# Side-chain changes in a minibinder against a Hyphomonas ester cyclase

A site that mixes greasy and charged groups asks two things of a binder: it must cover the nonpolar surface snugly, yet leave no buried polar group without a partner. The target here, an ester cyclase from Hyphomonas sp. (possibly one domain of it), presented such a site to an 84-residue helical minibinder. All structures and binding outcomes below were computed, and none was measured experimentally.

Target: FAHPRYEMHGGGQVFDGEAAVRRYFELSRTPFPDQDNEIISIAVDEATDKLLVEFWLTGTHTGPLQVGKTMIEPTGRRFKVRMAATFEFAPGSDRIICERPYYDQGAVLRALDLV

Starting binder: SISPEDLEELLFILSGPSLNILMKVLYAIILKRGVEIAERYARRAERFYEDFEESMPEEDREKAEELLELMRERLEELRREEGR

Modelled complex:
């Protein structure tokens, strides 16, 4: 297999490849420098080699949020939303192949006053 | 209003903080398991760090490094408890 093995799926979108994952890391901290995670529960499904986590995601909009050509100036608004995610490993490998977050996107957008 | 393309990008940015939790999840698993399983997930955490550390923001990289050290300490403790 000649290309990156990491795939991200978020909100019904498919973000395929290492480049998409690396871009995500570069973009995600800037608008929310204080973002943090608090684990609620973890499940390990050994039969499918998957990890499942439920957690709180928190942050404050204190940095610039670039969306396409539009820069959204910091609003100072705080969010705390419940999320879940699954992580899958490639068969016989220590590498993540897929991450799938599940969350109420509308709740996040409303908390940030973006809708 | 927000275009469909811009909305998708915004939701991608907002969805990604869940990936930053993987290191914490791997450490939590290690705390509850015996040495064989703990070694497996510690290797997976090292692999994830190696694959992405250059792309992590400084704060995330520092947290990941801190968690890796805690994982190594836990592994040493587990090995001693197993008489090894």
């Amino acid at each position: 297999f000649a290309h990156p093995r990491y795939e991200m799926h978020g909100g019904g979108q498919v973000f395929d490849g290492e480049a998409a994952v690396r871009r995500y890391f570069e973009l995600s901290r800037t608008p929310f420098p204080d973002q943090d995670n608090e684990i609620i529960s973890i499940a390990v499904d050994e039969a499918t080699d998957k990890l499942l986590v439920e957690f709180w995601l928190t942050g404050t909009h204190t940095g610039p949020l670039q969306v396409g050509k539009t820069m959204i100036e910091p609003t100072g608004r705080r969010f705390k939303v419940r999320m879940a995610a699954t992580f899958e490993f490639a068969p016989g490998s220590d590498r993540i192949i897929c991450e799938r977050p599940y969350y109420d996107q509308g709740a996040v957008l409303r908390a940030l006053d973006l809708v | 209003s927000i275009s469909p393309e811009d909305l998708e990008e915004l939701l991608f940015i907002l969805s990604g903080p869940s990936l930053n939790i993987l290191m914490k999840v791997l450490y939590a698993i290690i705390l509850k398991r015996g040495v064989e399983i703990a070694e497996r997930y510690a290797r997976r955490a090292e692999r994830f760090y190696e694959d992405f550390e250059e792309s992590m923001p400084e704060e995330d990289r520092e947290k990941a490094e801190e968690l890796l050290e805690l994982m190594r300490e836990r592994l040493e403790e587990l090995r001693r408890e197993e008489g090894r």

Each round applied a pair of mutations to the current lead, initially the starting binder, and was judged against it. Mutated positions belong to the binder, and the residues they contact belong to the target.

## Round 1

The mutations were D to V at position 6 and L to V at position 26, both in the first helix. D6 had rested on target V67, while L26 only grazed L51 and F89. The variant was a poorer predicted binder and was dropped. V6 still met V67, but V26 had no lasting contact. Valine favors helices less than leucine, which may have mattered; the contacts offered no clear explanation.

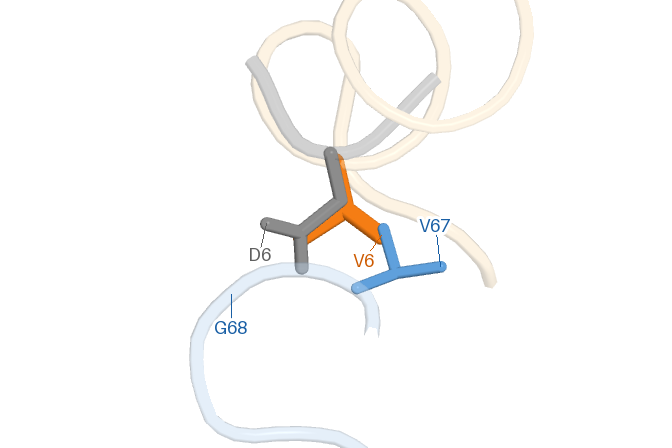
D to V at position 6 near target V67 and G68, with the old side chain gray, the new one orange and target residues blue. Dashes in these pictures mark polar contacts in a single prediction; the text follows the consensus of the predictions, so the two can differ.

## Round 2

L became A at position 19, and D became E at position 60. L19 had lain against target M8, Y24, F25 and E99, and D60, in the third helix, had paired with R29. Predicted binding was essentially unchanged, so the current lead stayed. A19 touched only F25, while E60 kept the salt bridge and added packing on R29. Either the leucine contributed little or the glutamate made up for it.

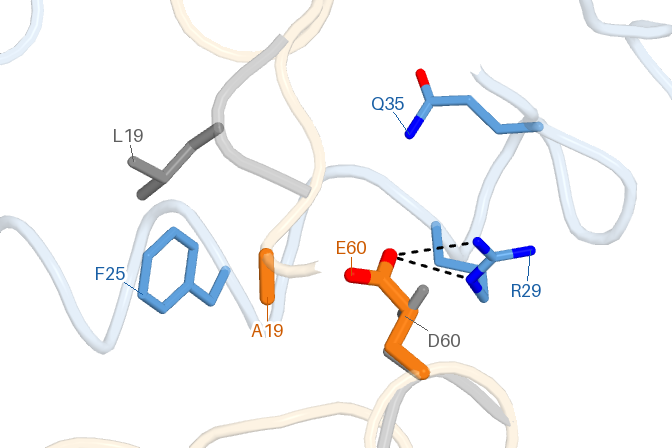
L to A at position 19 and D to E at position 60 near target F25, R29 and Q35, with the old binder overlaid on the new pose.

## Round 3

This round changed P to A at position 17 and S to M at position 55. P17, in the first helix, had touched target Q35 and L57; S55, in the second, had hydrogen-bonded to R22. A better predicted binder resulted and became the current lead. A17 retained L57, and M55 spread across H3, E18, V21 and R22. Wider coverage by methionine or a more regular helix without proline could each explain the gain.

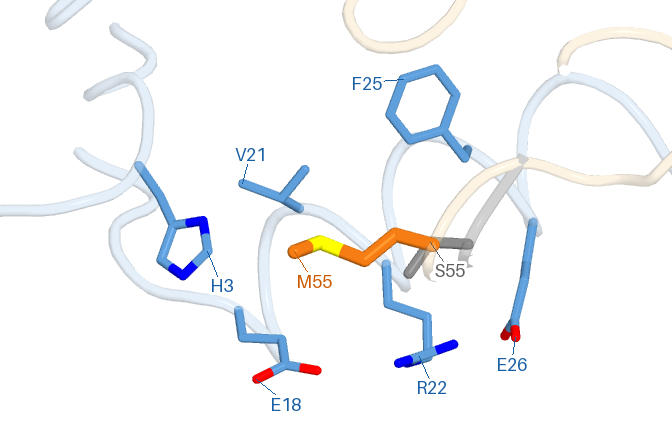
S to M at position 55 among target H3, E18, V21 and R22.

## Round 4

R was replaced by A at position 44, and M by L at position 55. R44, in the second helix, had bridged to target D49 and D94, lain on F89 and hydrogen-bonded to the S93 backbone. M55 had covered the patch around V21. This was a far poorer predicted binder and was discarded. A44 scarcely reached the target, and L55 met only R22. Binder R40 took over the D49 pairing but abandoned E46. Lost charge pairing and lost coverage probably both counted.

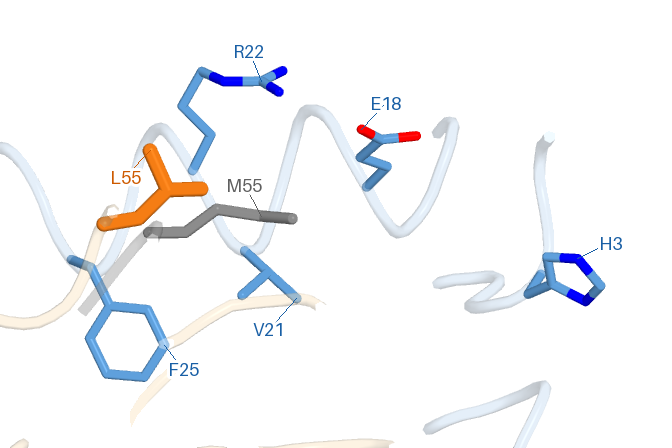
M to L at position 55 beside target H3, E18, V21 and R22.

## Round 5

Next came I to F at position 2 and F to H at position 48. I2, in the N-terminal tail, had contacted target L114, and F48, in the second helix, had contacted I96. The pair gave a poorer predicted binder and was not kept. F2 moved to V67 and I72, while H48 merely brushed Y6 and I96. The more polar histidine may have suited this nonpolar spot less well.

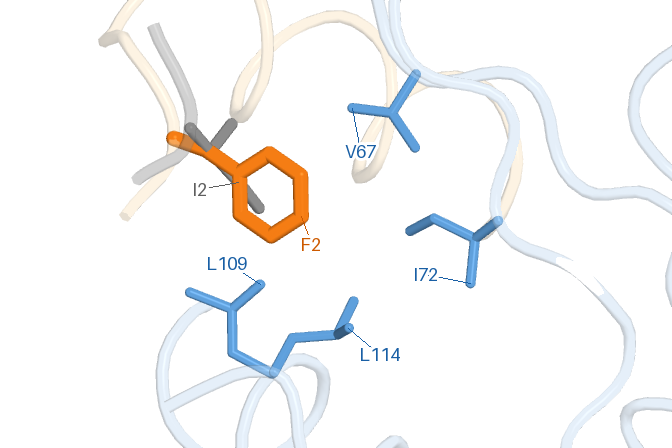
I to F at position 2 near target V67, I72 and L114.

## Round 6

E became H at position 9, and R became W at position 44. E9 had paired with target R23 and hydrogen-bonded to the G68 backbone; R44 had engaged D49 and D94. The outcome was a much poorer predicted binder, leaving the current lead in place. H9 simply leaned on G68. W44 covered D49, L51, F89 and D94, but neither new residue formed a salt bridge. Bulk apparently could not replace complementary charge.

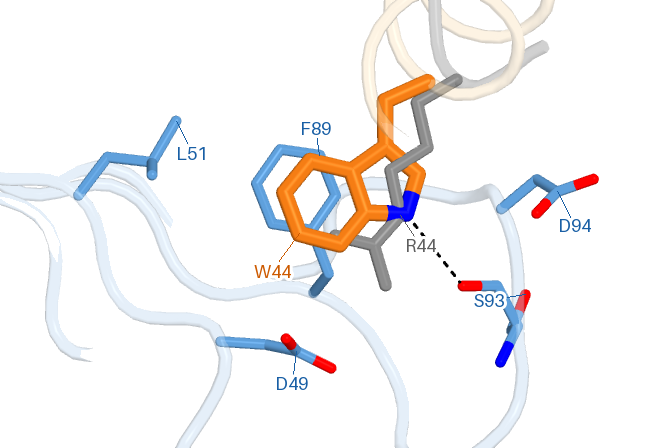
R to W at position 44 among target D49, L51, F89 and D94.

## Round 7

The mutations were L to M at position 22 and F to L at position 52. L22 had sat on target F87, and F52, in the second helix, on H3, P4, V21, F25 and I96. The variant, a poorer predicted binder, was set aside. M22 additionally reached L51 and I96, but L52 held only P4. Losing the broad aromatic face seemed the likelier cause.

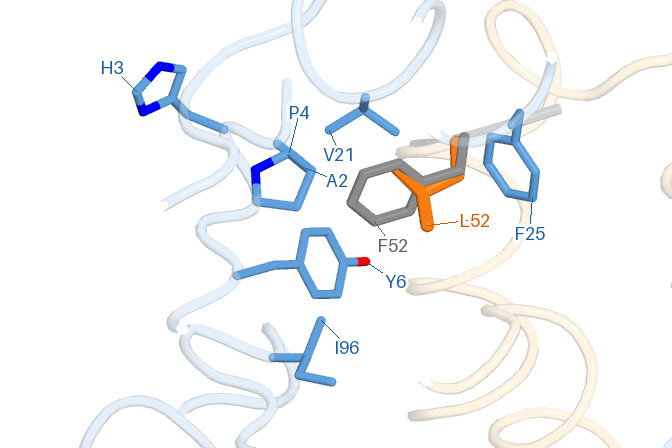
F to L at position 52 near target P4, V21, F25 and I96.

## Round 8

L was changed to G at position 11, and M to Y at position 55. L11 had touched target Y103 and Q105, and M55 had spanned H3, E18, V21 and R22. The result was a comparable predicted binder, and neither mutation was retained. G11 kept only the backbone hydrogen bond to Y103, while Y55 lay on E18 and R22. Both changes may have been harmless, or their effects may have cancelled.

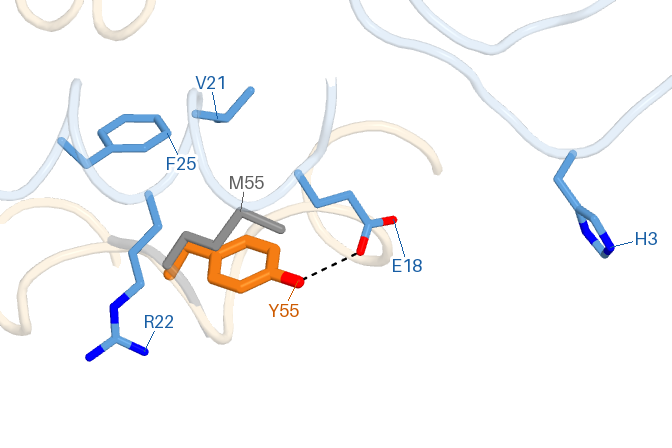
M to Y at position 55 beside target E18 and R22.

## Round 9

This round made D to E at position 6 and R to K at position 44. D6 had contacted target V67, and R44 the acidic pair D49 and D94. The variant was neither a better nor a poorer predicted binder, so the current lead stood. E6 added a hydrogen bond to T70, and K44 reproduced the arginine's contacts. Alongside rounds 4 and 6, this suggested that positive charge was what mattered at position 44.

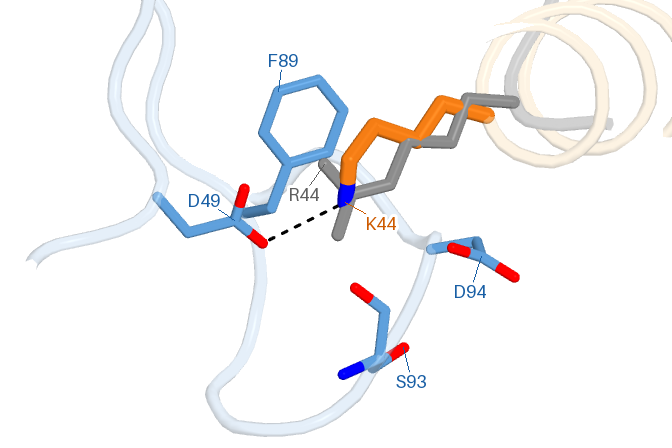
R to K at position 44 near target D49, F89, S93 and D94.

## Round 10

S became W at position 15, and E became M at position 59. S15, in the first helix, had touched target P101; E59, in the third, had only skimmed R29 and P33. Predicted binding stayed about level, and the pair was not adopted. W15 extended to M83 and E99, whereas M59 remained peripheral. Binder S18 and L19 lost their hydrogen bonds to target E99, perhaps offsetting the added packing.

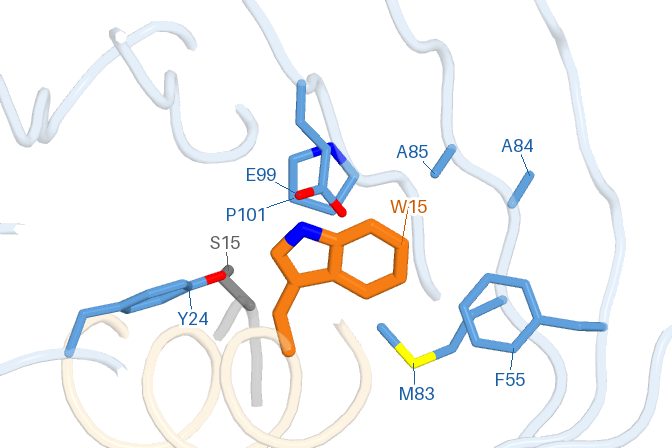
S to W at position 15 near target M83, E99 and P101.

## Round 11

V was replaced by A at position 25, and M by Y at position 55. V25, in the first helix, had rested on target strand residues I42 and V53, and M55 on H3, E18, V21 and R22. Together they made a better predicted binder, which became the current lead. A25 kept V53, while Y55 hydrogen-bonded to E18 and lay across R22 and F25. Tyrosine plausibly suited this mixed surface, though it had brought no net gain in round 8. The smaller alanine may also have let the helix settle more comfortably.

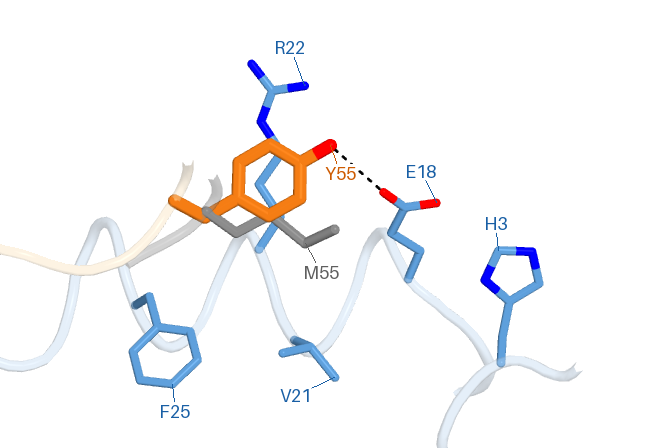
M to Y at position 55 with target E18, R22 and F25.

## Round 12

The mutations were I to N at position 29 and P to D at position 57. I29, in the first helix, had nestled against target I42, V44 and L51; P57, in a loop, had lain on F25 and R29. This far poorer predicted binder was rejected. The complex could not be modelled with confidence, so no new contacts could be assigned. Putting polar groups against nonpolar surface was a likely cause.

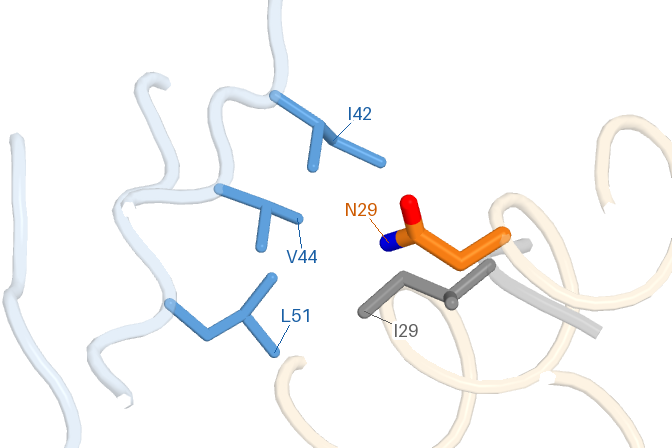
I to N at position 29 near target I42, V44 and L51.

## Round 13

E was changed to P at position 9, and R to K at position 43. In the current lead, E9 had touched target L27 and R43 had paired with D94. The variant proved a poorer predicted binder and was dropped. K43 preserved the salt bridge, but P9 had no stable contact and the binder shifted. Proline lacks a backbone NH and probably disturbed the first helix.

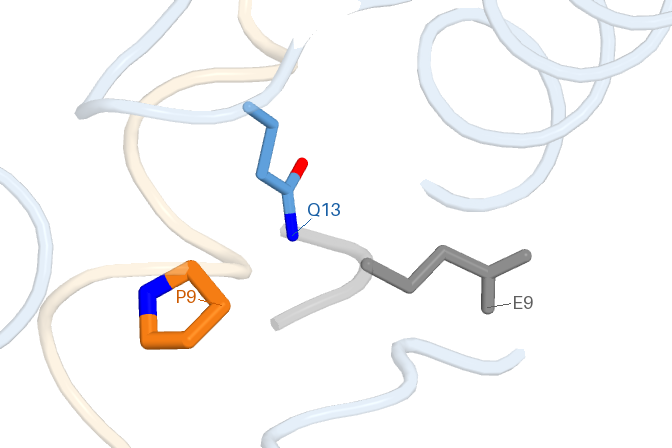
E to P at position 9 near target Q13, with the old binder overlaid on the new pose.

## Round 14

L became W at position 10, and Y became K at position 41. L10 had fitted among target F32, L65 and L112, while Y41, in the second helix, only grazed V44 and D49. A much poorer predicted binder emerged and was not kept. The binder moved, placing W10 against G11 and Q105 and leaving K41 faintly touching E46. Tryptophan was probably too large for the leucine's niche.

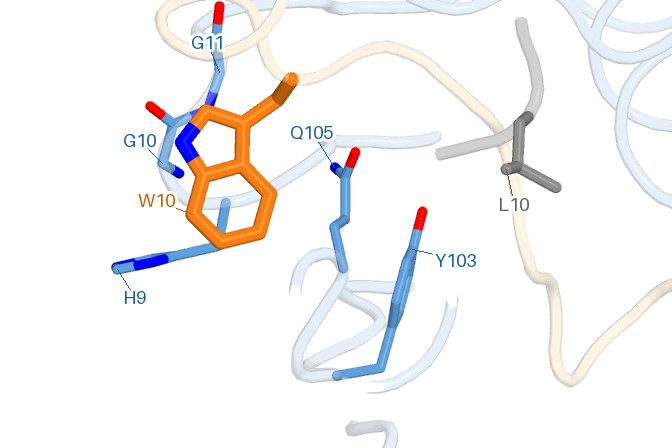
L to W at position 10 near target G11 and Q105, with the old binder overlaid on the new pose.

## Round 15

This round changed I to T at position 21 and K to V at position 24, both in the first helix. I21 had contacted target N37, I39, V53, F55 and F87; K24 had paired with D36 and hydrogen-bonded to N37. The variant was a far poorer predicted binder, and the current lead remained. T21 hydrogen-bonded to N37 but left I39, V53 and F87, and V24 touched only I39. Losses of nonpolar packing and of the salt bridge probably compounded each other.

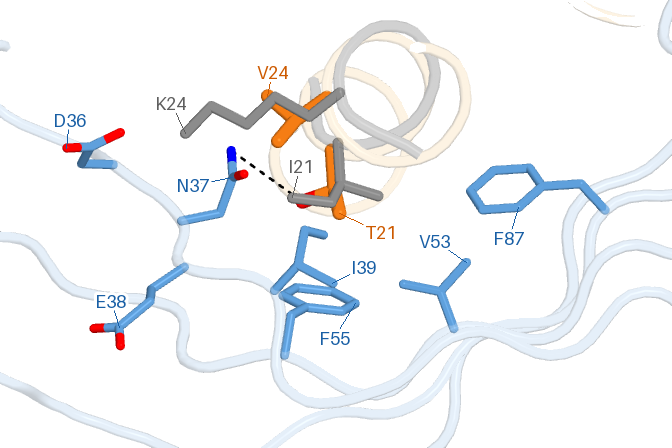
I to T at position 21 and K to V at position 24 near target D36, N37, I39 and F55.

## Round 16

L was replaced by G at position 11, and E by V at position 59. L11 had lain on target Q105, and E59 now formed a salt bridge with R29. The result, a poorer predicted binder, was discarded. G11 kept the backbone hydrogen bond to Y103, while V59 hardly reached R29. The missing salt bridge may explain the decline, or glycine may have loosened the helix, a cost that tyrosine could have masked in round 8.

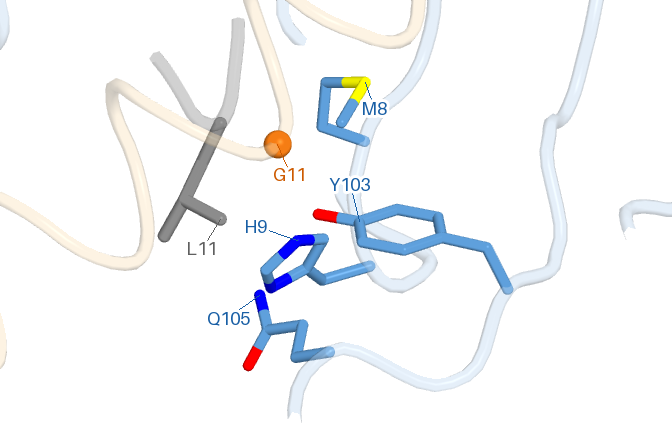
L to G at position 11 near target Y103 and Q105.

## What the predictions favor

The best design came from round 11 and carried P to A at position 17, V to A at position 25 and S to Y at position 55. It was a far better predicted binder than the start, with a confidently modelled interface.

Final binder: SISPEDLEELLFILSGASLNILMKALYAIILKRGVEIAERYARRAERFYEDFEEYMPEEDREKAEELLELMRERLEELRREEGR

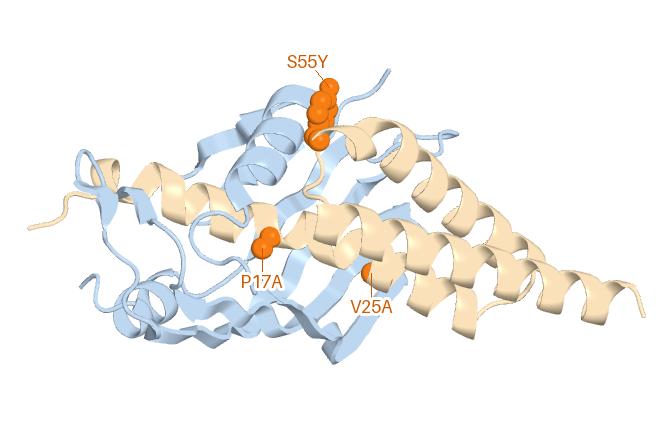
The final complex, with the target pale blue, the binder pale orange and side chains differing from the start shown as orange spheres.

Because mutations came in pairs, single-position preferences remained inferences. The predictions favored well-fitted aliphatic residues along the binder's first helix: L10 against target F32, L65 and L112, I21 against I39, V53, F55 and F87, and I29 against I42, V44 and L51. Alanine sufficed at positions 17 and 25. In the second helix, they favored aromatic residues at 48 and 52, and tyrosine at 55 against target E18, R22 and F25.

Complementary charges completed the interface: binder K24 at target D36, arginine or lysine at position 44 beside target D49 and D94, and acidic residues at 59 and 60 facing target R29. The predictions argued against removing the positive charge at 24 or 44, making 21 or 29 polar, crowding position 10 and placing proline at position 9.